Sequence edits in a minibinder against an Okeania HEAT repeat protein

The target was a HEAT repeat domain-containing protein from Okeania sp. KiyG1.

Target sequence: MCIRQTAVVELGICWQHDPETIAIIKKVAMSDRSFYVRQTALELFALLGKNDPCAVIMLKKLAESDDNFYVRRSAIQQLALGWHDEPEMFEFFCDRAYCDPFVREEEWEDNPRQTALEAIIEQYQGNTQIFQILSDRTENDLDEQVQKFALKILKGF

Starting binder: SAYDELLAKALKSGDPRPQRLARHAMENPEDLDEILKEGKKLIKKLKDPKERKRLAKQLEHAYFKGDKPEIDKLFDLIEEELAQ

The two are predicted to dock like this:
């Protein structure tokens, strides 16, 4: 079986220094019909395009607007790993923690709002707003798993 | 599609390895998104919540890596667990 992911990764790496190839990878991340391919392409771009001046804009758009929660979660994770020091990124993760539209269907699913809270906690230790954010999510998130996560972290305060 | 642009670039490249990969990808257009959905439907039938979470995470990981042998192995394991 030829995996479409394998083609994206290997061709992207093969021509990683060609601006046209990087542009195609970005288009794949933004527009492929398969969420699996979009997720693969965005993660490859995060690896190869660390110094791309449009990286933050693209990853934020995927985190806000992709219709698939796996893709939104992955974009949040990549921003946290590589771009947490960018201007106003803390406020961006707060917005994702409050506003991601995820509705839980299965217990094993990873809610992007929780992924945003994890990014906040891991990357911005000492920020005085974290307690208030966690208190809000404990009380107001519609997802019981997010509520329990936020409460667990508050208890460690 | 942008994916098709990538394959077309490989076919035109004059490079045998990218060309071979692009032809292989075109011959195997399987949609792994549907396979993942089908696997999750089976996992949902398992009785143990810890096993459901574990197998769902393993299946997602195998899908991200494009690891077809591991995907097949996980489907076999899920079906074996359902038979119990």
């Amino acid at each position: 079986m030829c995996i479409r992911q394998t083609a994206v990764v290997e061709l992207g790496i093969c021509w990683q220094h060609d601006p046209e190839t990087i542009a195609i990878i970005k288009k794949v991340a933004m527009s492929d019909r398969s969420f699996y391919v979009r997720q693969t392409a965005l993660e490859l771009f995060a690896l190869l395009g660390k110094n791309d001046p449009c990286a933050v804009i693209m990853l934020k758009k995927l985190a806000e607007s992709d219709d698939n929660f796996y893709v939104r979660r992955s974009a949040i994770q990549q921003l946290a790993l590589g771009w947490h020091d960018e201007p106003e990124m803390f406020e961006f993760f707060c917005d994702r923690a409050y506003c991601d539209p995820f509705v839980r269907e299965e217990e094993w699913e990873d809610n992007p709002r929780q992924t945003a809270l994890e990014a906040i906690i891991e990357q911005y230790q000492g920020n005085t707003q974290i307690f208030q954010i966690l208190s809000d999510r404990t009380e107001n998130d519609l997802d019981e798993q997010v509520q329990k996560f936020a409460l667990k972290i508050l208890k460690g305060f | 599609s942008a994916y098709d642009e990538l394959l077309a670039k490989a076919l035109k490249s004059g490079d045998p390895r990218p060309q071979r990969l692009a032809r292989h990808a075109m011959e195997n257009p399987e949609d792994l998104d549907e396979i993942l959905k089908e696997g999750k439907k089976l996992i949902k039938k398992l009785k143990d919540p810890k096993e459901r979470k574990r197998l769902a995470k393993q299946l997602e990981h195998a899908y991200f890596k494009g690891d077809k042998p591991e995907i097949d192995k996980l489907f076999d394991l899920i079906e074996e667990e359902l038979a119990q």

Every structure and binding outcome below came from computation rather than experiment.

1. Incorporating R17D, L21Y, A25E and N28S into the starting binder was predicted to reduce affinity sharply. In binder helix 2, Arg17 had formed a salt bridge with target Glu10, and Leu21 had packed against target Ala7, Glu10 and Leu11. The candidate could not be placed reliably on the target. Charge repulsion at 17 or crowding at 21 was plausible, but neither was tested alone.

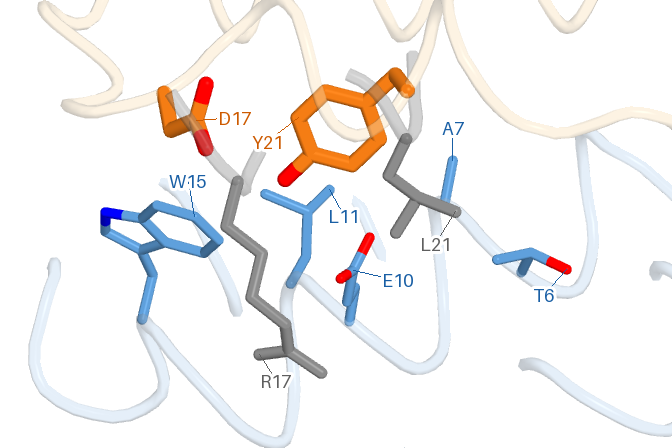
Binder edits L21Y and R17D near target Ala7, Glu10 and Leu11, with old side chains gray, new ones orange and target residues blue. These views use one predicted model apiece and draw its polar contacts as dashes; the text follows the consensus of the predictions, so the two can differ.

2. When Y3F, A10Q, A56E and K65R were applied to the starting binder, predicted binding went down steeply. Binder Tyr3 had rested on target Arg4, Ala7 and Val8, binder Ala10 on target Leu11 and Trp15, and binder Ala56 on target Trp108. Again no dependable complex emerged. Larger polar groups may have fitted poorly where the alanines met hydrophobic surfaces, though the cause remained unresolved.

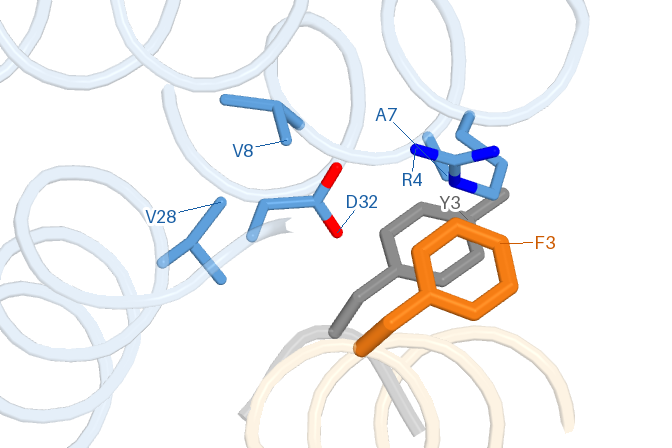
Binder edit Y3F near target Arg4, Ala7 and Val8.

3. For H24R and R52K, the predicted binding verdict was steady. Binder Arg24 gained packing against target Ile3, while binder Lys52 lacked the arginine's salt bridge to target Glu107, and binder Lys53 left target Trp108. The gain and losses may have cancelled. The starting binder remained the best design so far.

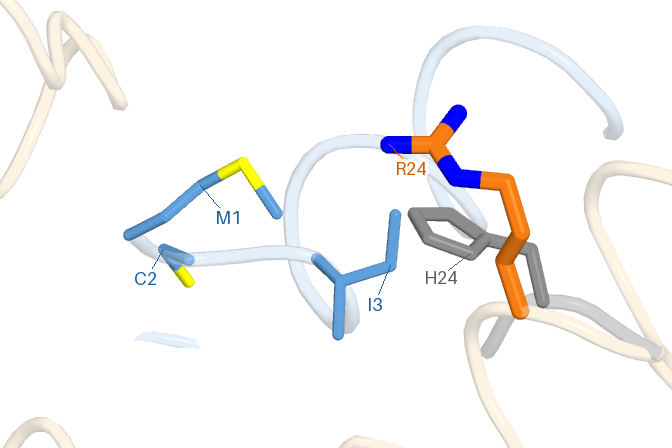
Binder edit H24R near target Met1, Cys2 and Ile3.

4. Incorporating E5T and K65S was predicted to reduce affinity. In binder helix 1, Thr5 still packed on target Ile24 but, being short and neutral, could not replace the salt bridge from Glu5 to target Lys27. Binder position 65 only grazed the target in either form, making the lost charge pair the likelier explanation.

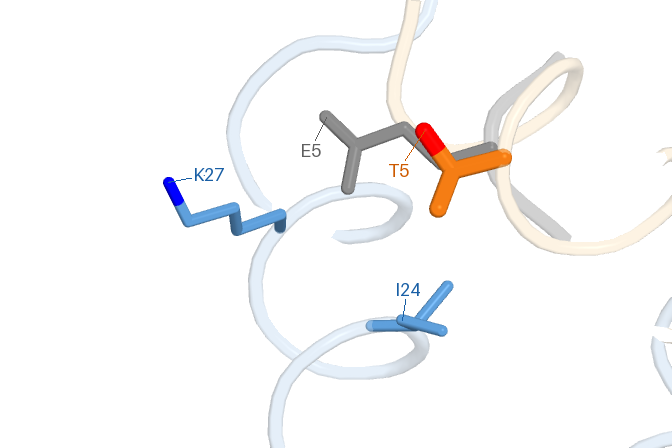
Binder edit E5T near target Ile24 and Lys27.

5. When K53Y was applied, predicted binding went up substantially. Lys53, in binder helix 4, had packed only on target Trp108, whereas the tyrosine covered both Glu107 and Trp108 of that target loop. A broad aromatic ring probably suited the tryptophan better than a flexible charged chain. Elsewhere, binder Asp31 gained a salt bridge to target Arg4, and the backbone of binder Pro29 a hydrogen bond to target Arg33. This became the best design so far.

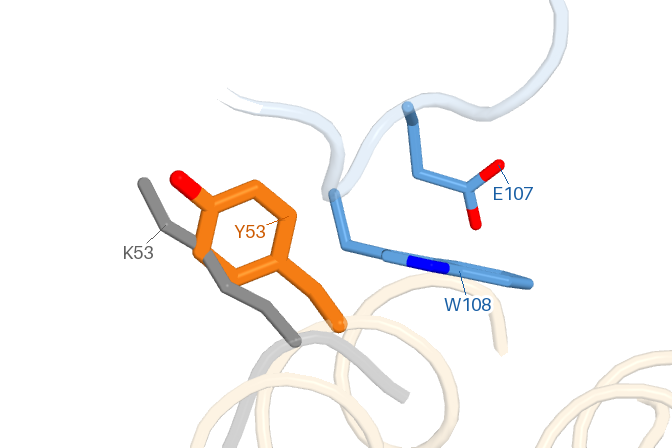
Binder edit K53Y near target Glu107 and Trp108.

6. For L21I, L36F, Y63F and K65A, the predicted binding verdict was an improvement. In binder helix 3, Leu36 had only brushed target Phe35 and Tyr70, and the larger Phe36 packed against both, suggesting a better-filled aromatic patch. Binder Ile21 kept the leucine's partners, positions 63 and 65 made little or no contact, and Lys40 lost its hydrogen bond to target Tyr70. No edit could be credited individually, and all four were carried forward.

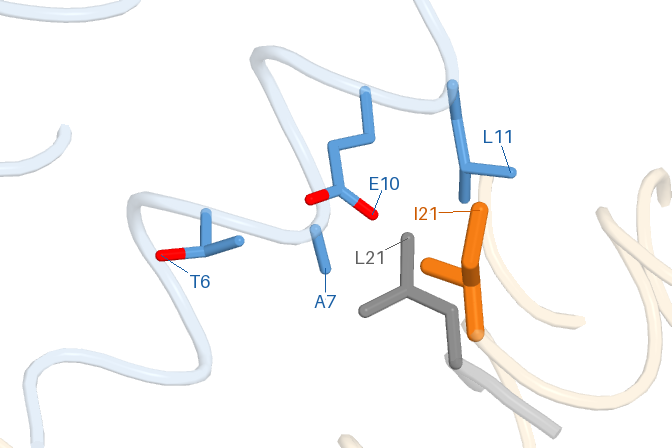
Binder edit L21I near target Ala7, Glu10 and Leu11.

7. Incorporating Y53F and A56S was predicted to reduce affinity relative to candidate 6. Without its hydroxyl, binder residue 53 stayed on target Trp108 but no longer reached Glu107. Binder Ser56 added a hydrogen bond to target Trp108, and binder Arg17 paired with target Glu10, without offsetting the decline. The tyrosine's reach may have mattered, or serine may have suited the site less than alanine.

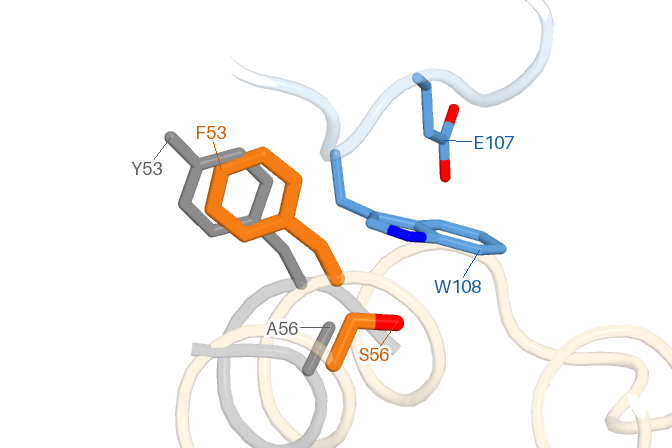
Binder edits Y53F and A56S near target Glu107 and Trp108.

8. When L32A and L82A were applied, predicted binding went up. At the start of binder helix 3, Leu32 had touched target Cys2 and Tyr36, while Ala32 kept only Tyr36. Binder Phe36 also lost contact with target Phe35, and binder position 82 lay outside the interface. These contacts did not explain the gain, although a smaller residue 32 may have eased crowding. This became the best design so far.

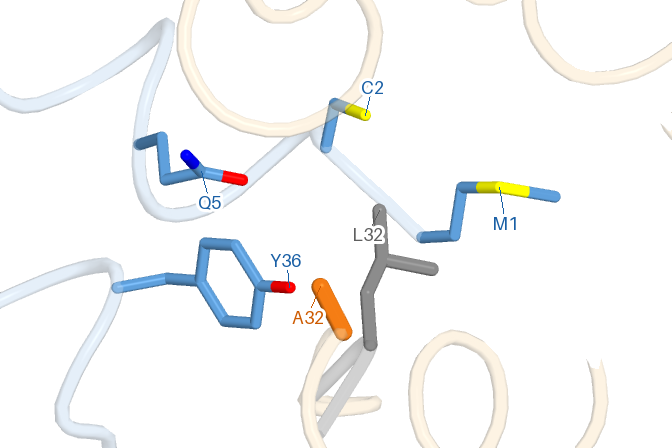
Binder edit L32A near target Cys2 and Tyr36.

9. For E30K and D31Q, the predicted binding verdict was much worse. In the loop before binder helix 3, Asp31 had formed salt bridges with target Arg4 and Arg33. Gln31 managed only a hydrogen bond to target Arg4, Lys30 made no lasting contact, and binder Pro29 lost its backbone bond to target Arg33. Removing two negative charges and adding a positive one beside these arginines probably caused the decline.

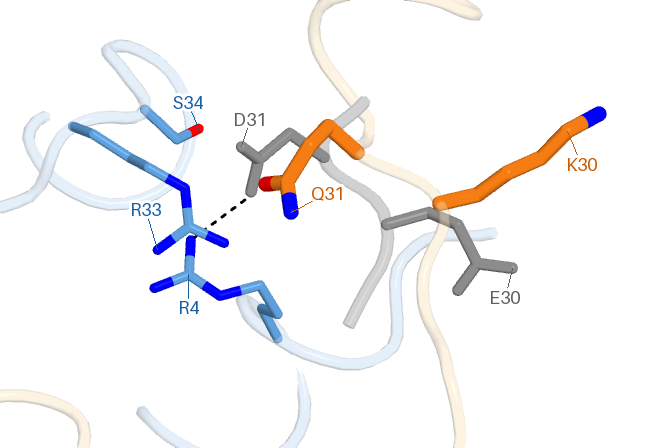
Binder edits D31Q and E30K near target Arg4, Arg33 and Ser34.

10. Incorporating F63L and F64N was predicted to boost affinity. In binder helix 4, Leu63 preserved the backbone hydrogen bond to target Gln5 and the packing on target Tyr36. Binder Asn64 exchanged the phenylalanine's packing on target Tyr36, Gln39 and Tyr70 for a hydrogen bond to Gln39. Binder Tyr3 gained a hydrogen bond to the target Arg4 backbone, and binder His24 and Asn28 left target Ile3, suggesting that reduced bulk let the binder settle differently. This became the best design so far.

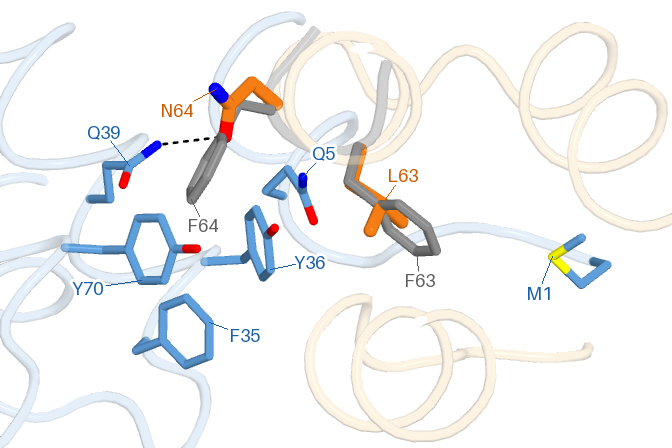
Binder edits F64N and F63L near target Gln5, Tyr36, Gln39 and Tyr70.

11. When K57V and L63F were applied, predicted binding went down sharply. Lys57, in binder helix 4, had packed on target Trp108, hydrogen-bonded to its backbone and formed a salt bridge with target Asp110. Valine merely grazed the tryptophan. Binder Phe63 kept the leucine's contacts and added target Cys2, so the lysine was the more evident loss.

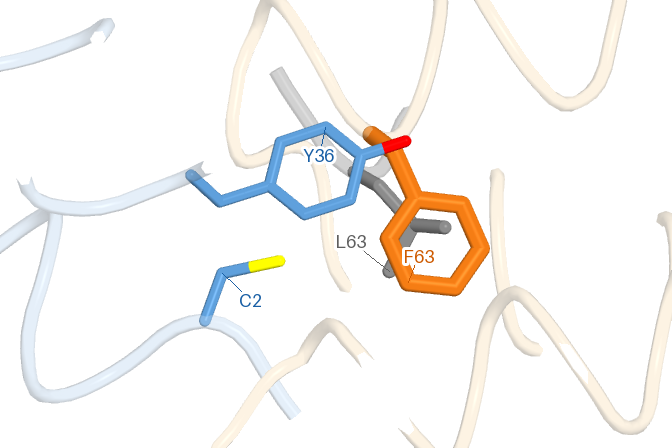
Binder edit L63F near target Cys2 and Tyr36.

12. For K57R, the predicted binding verdict was worse. Binder Arg57 kept the salt bridge to target Asp110 but lost both interactions with target Trp108 and lay near the like-charged target Arg73. Positive charge alone was apparently insufficient, and lysine's slimmer tip may have fitted the loop better.

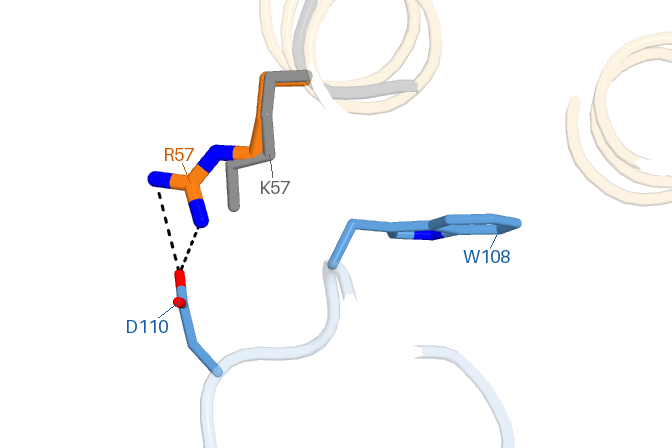
Binder edit K57R near target Trp108 and Asp110.

13. Incorporating I21M and P29V was predicted to reduce affinity. Binder Met21 touched target Ala7, Glu10 and Leu11, as isoleucine had. Binder Val29 lost the proline's packing on target Arg4, and neighboring Glu30 lost its backbone hydrogen bonds to target Cys2 and Arg4. Proline's rigidity may have held this binder loop in shape.

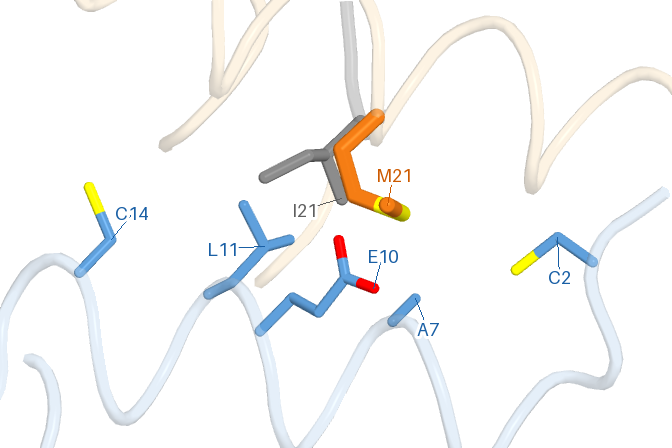
Binder edit I21M near target Ala7, Glu10 and Leu11.

14. When I21M was applied alone, predicted binding also went down, so the preceding decline could not be assigned simply to P29V. Binder Met21 retained the isoleucine's partners and added target Thr6, yet binder Tyr3 lost contact with target Ala7, and binder Pro18 with target Cys14. The longer, more flexible side chain may have disturbed nearby packing.

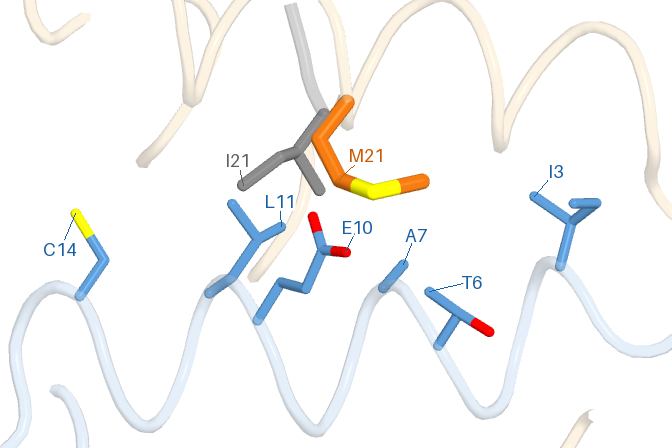
Binder edit I21M near target Thr6, Ala7, Glu10 and Leu11.

15. For D33E, the predicted binding verdict was worse. Asp33, in binder helix 3, had hydrogen-bonded to target Ser34 and the backbone of target Phe35. Glutamate kept its contacts with Phe35 but lost Ser34, which bonded to binder Asp31 instead. With charge unchanged, the extra methylene probably misplaced the carboxylate.

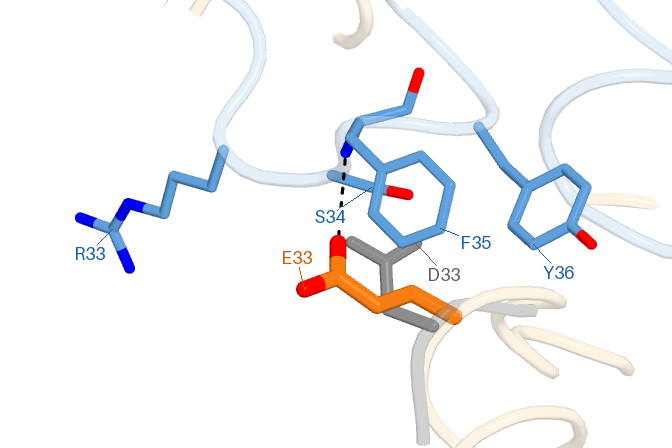
Binder edit D33E near target Ser34 and Phe35.

16. Incorporating K57V alone was predicted to reduce affinity greatly. Binder Val57, short and uncharged, made no lasting contact with target Trp108 or Asp110. This edit was therefore enough to account for the large decline in candidate 11. Arginine, which retained the salt bridge, had cost less.

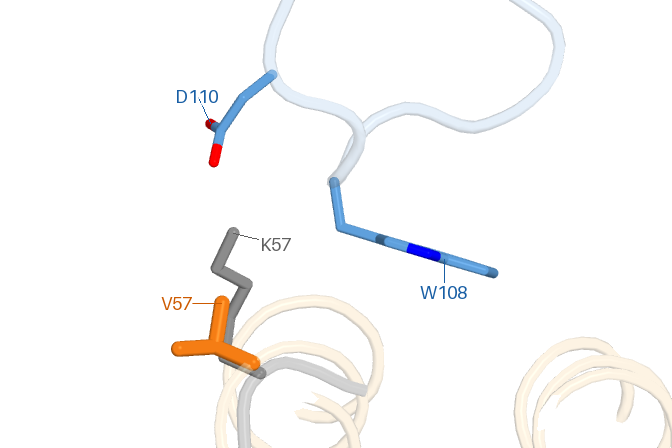
Binder edit K57V near target Trp108 and Asp110.

17. When A32Q was applied, predicted binding went down steeply. Binder Gln32 kept the alanine's contact with target Tyr36, added target Cys2 and Gln5, and hydrogen-bonded to Gln5. However, binder His24 lost its packing on target Cys2, and binder Asn28 its backbone bond to that residue. Together with the earlier leucine result, this suggested that larger side chains at 32 crowded the target's N-terminal segment.

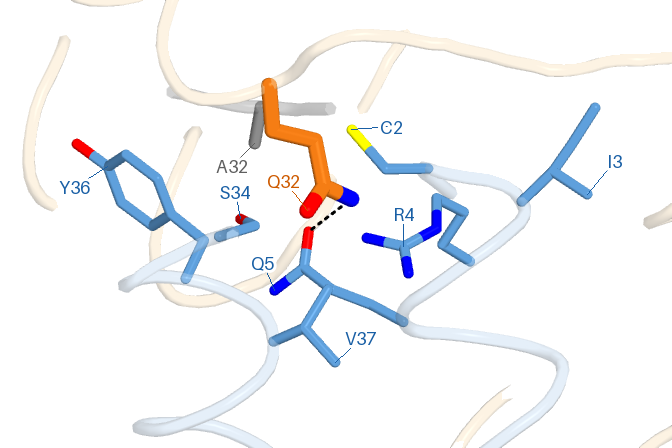
Binder edit A32Q near target Cys2, Gln5 and Tyr36.

18. For P18K, K44R, L63F and N64F, the predicted binding verdict was worse. Binder Lys18 added target Leu11 to the proline's contacts with target Cys14 and Trp15. Binder Arg44 kept the salt bridge to target Glu106 but lost the packing. Binder Phe63 added target Met1, and binder Phe64 covered target Phe35, Tyr36, Gln39 and Tyr70 but gave up the hydrogen bond to Gln39. The result agreed with a preference for smaller residues at 63 and 64, although the other two edits could have contributed.

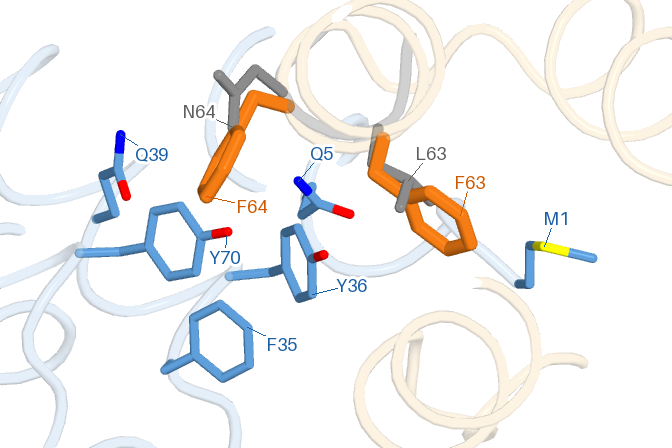
Binder edits N64F and L63F near target Met1, Tyr36, Gln39 and Tyr70.

Candidate 10 was the best overall, with a confidently modelled interface and much better predicted binding than the start. Its net edits were L21I, L32A, L36F, K53Y, Y63L, F64N, K65A and L82A.

Final binder: SAYDELLAKALKSGDPRPQRIARHAMENPEDADEIFKEGKKLIKKLKDPKERYRLAKQLEHALNAGDKPEIDKLFDLIEEEAAQ

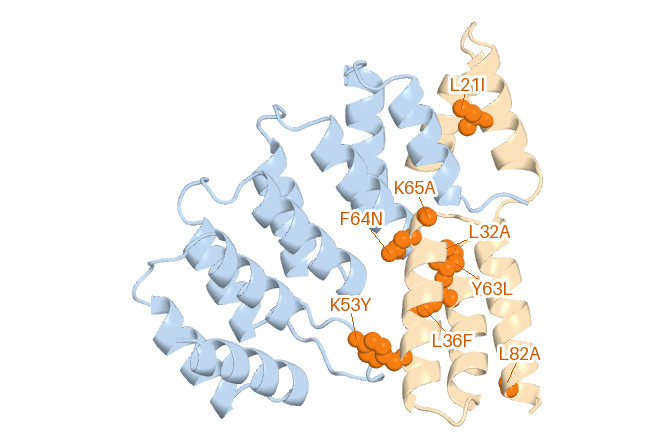
The final complex, with the target pale blue, the binder pale orange and side chains that differ from the start as orange spheres.

At the target's Glu106 to Asp110 loop, the predictions favored binder Tyr53 against Trp108 and binder Lys57 spanning Trp108 and Asp110, both supported by single edits. Near target Arg4, Arg33 and Ser34, they favored an acidic binder loop including Asp31, followed by a small residue at 32 and aspartate at 33. Along the target's first helix, they preferred binder Ile21 to methionine, with Tyr3, Leu6 and Ala10 supplying further packing, and Glu5 pairing with target Lys27. Around target Tyr36, Gln39 and Tyr70, they favored binder Phe36, Leu63 and Asn64, though only as parts of combined edits.

The predictions disfavored valine or arginine at binder position 57, glutamine at 32, glutamate at 33 and loss of negative charge across 30 and 31. Added contacts often accompanied weaker predicted binding, so side-chain size and placement appeared to matter more than extra bulk.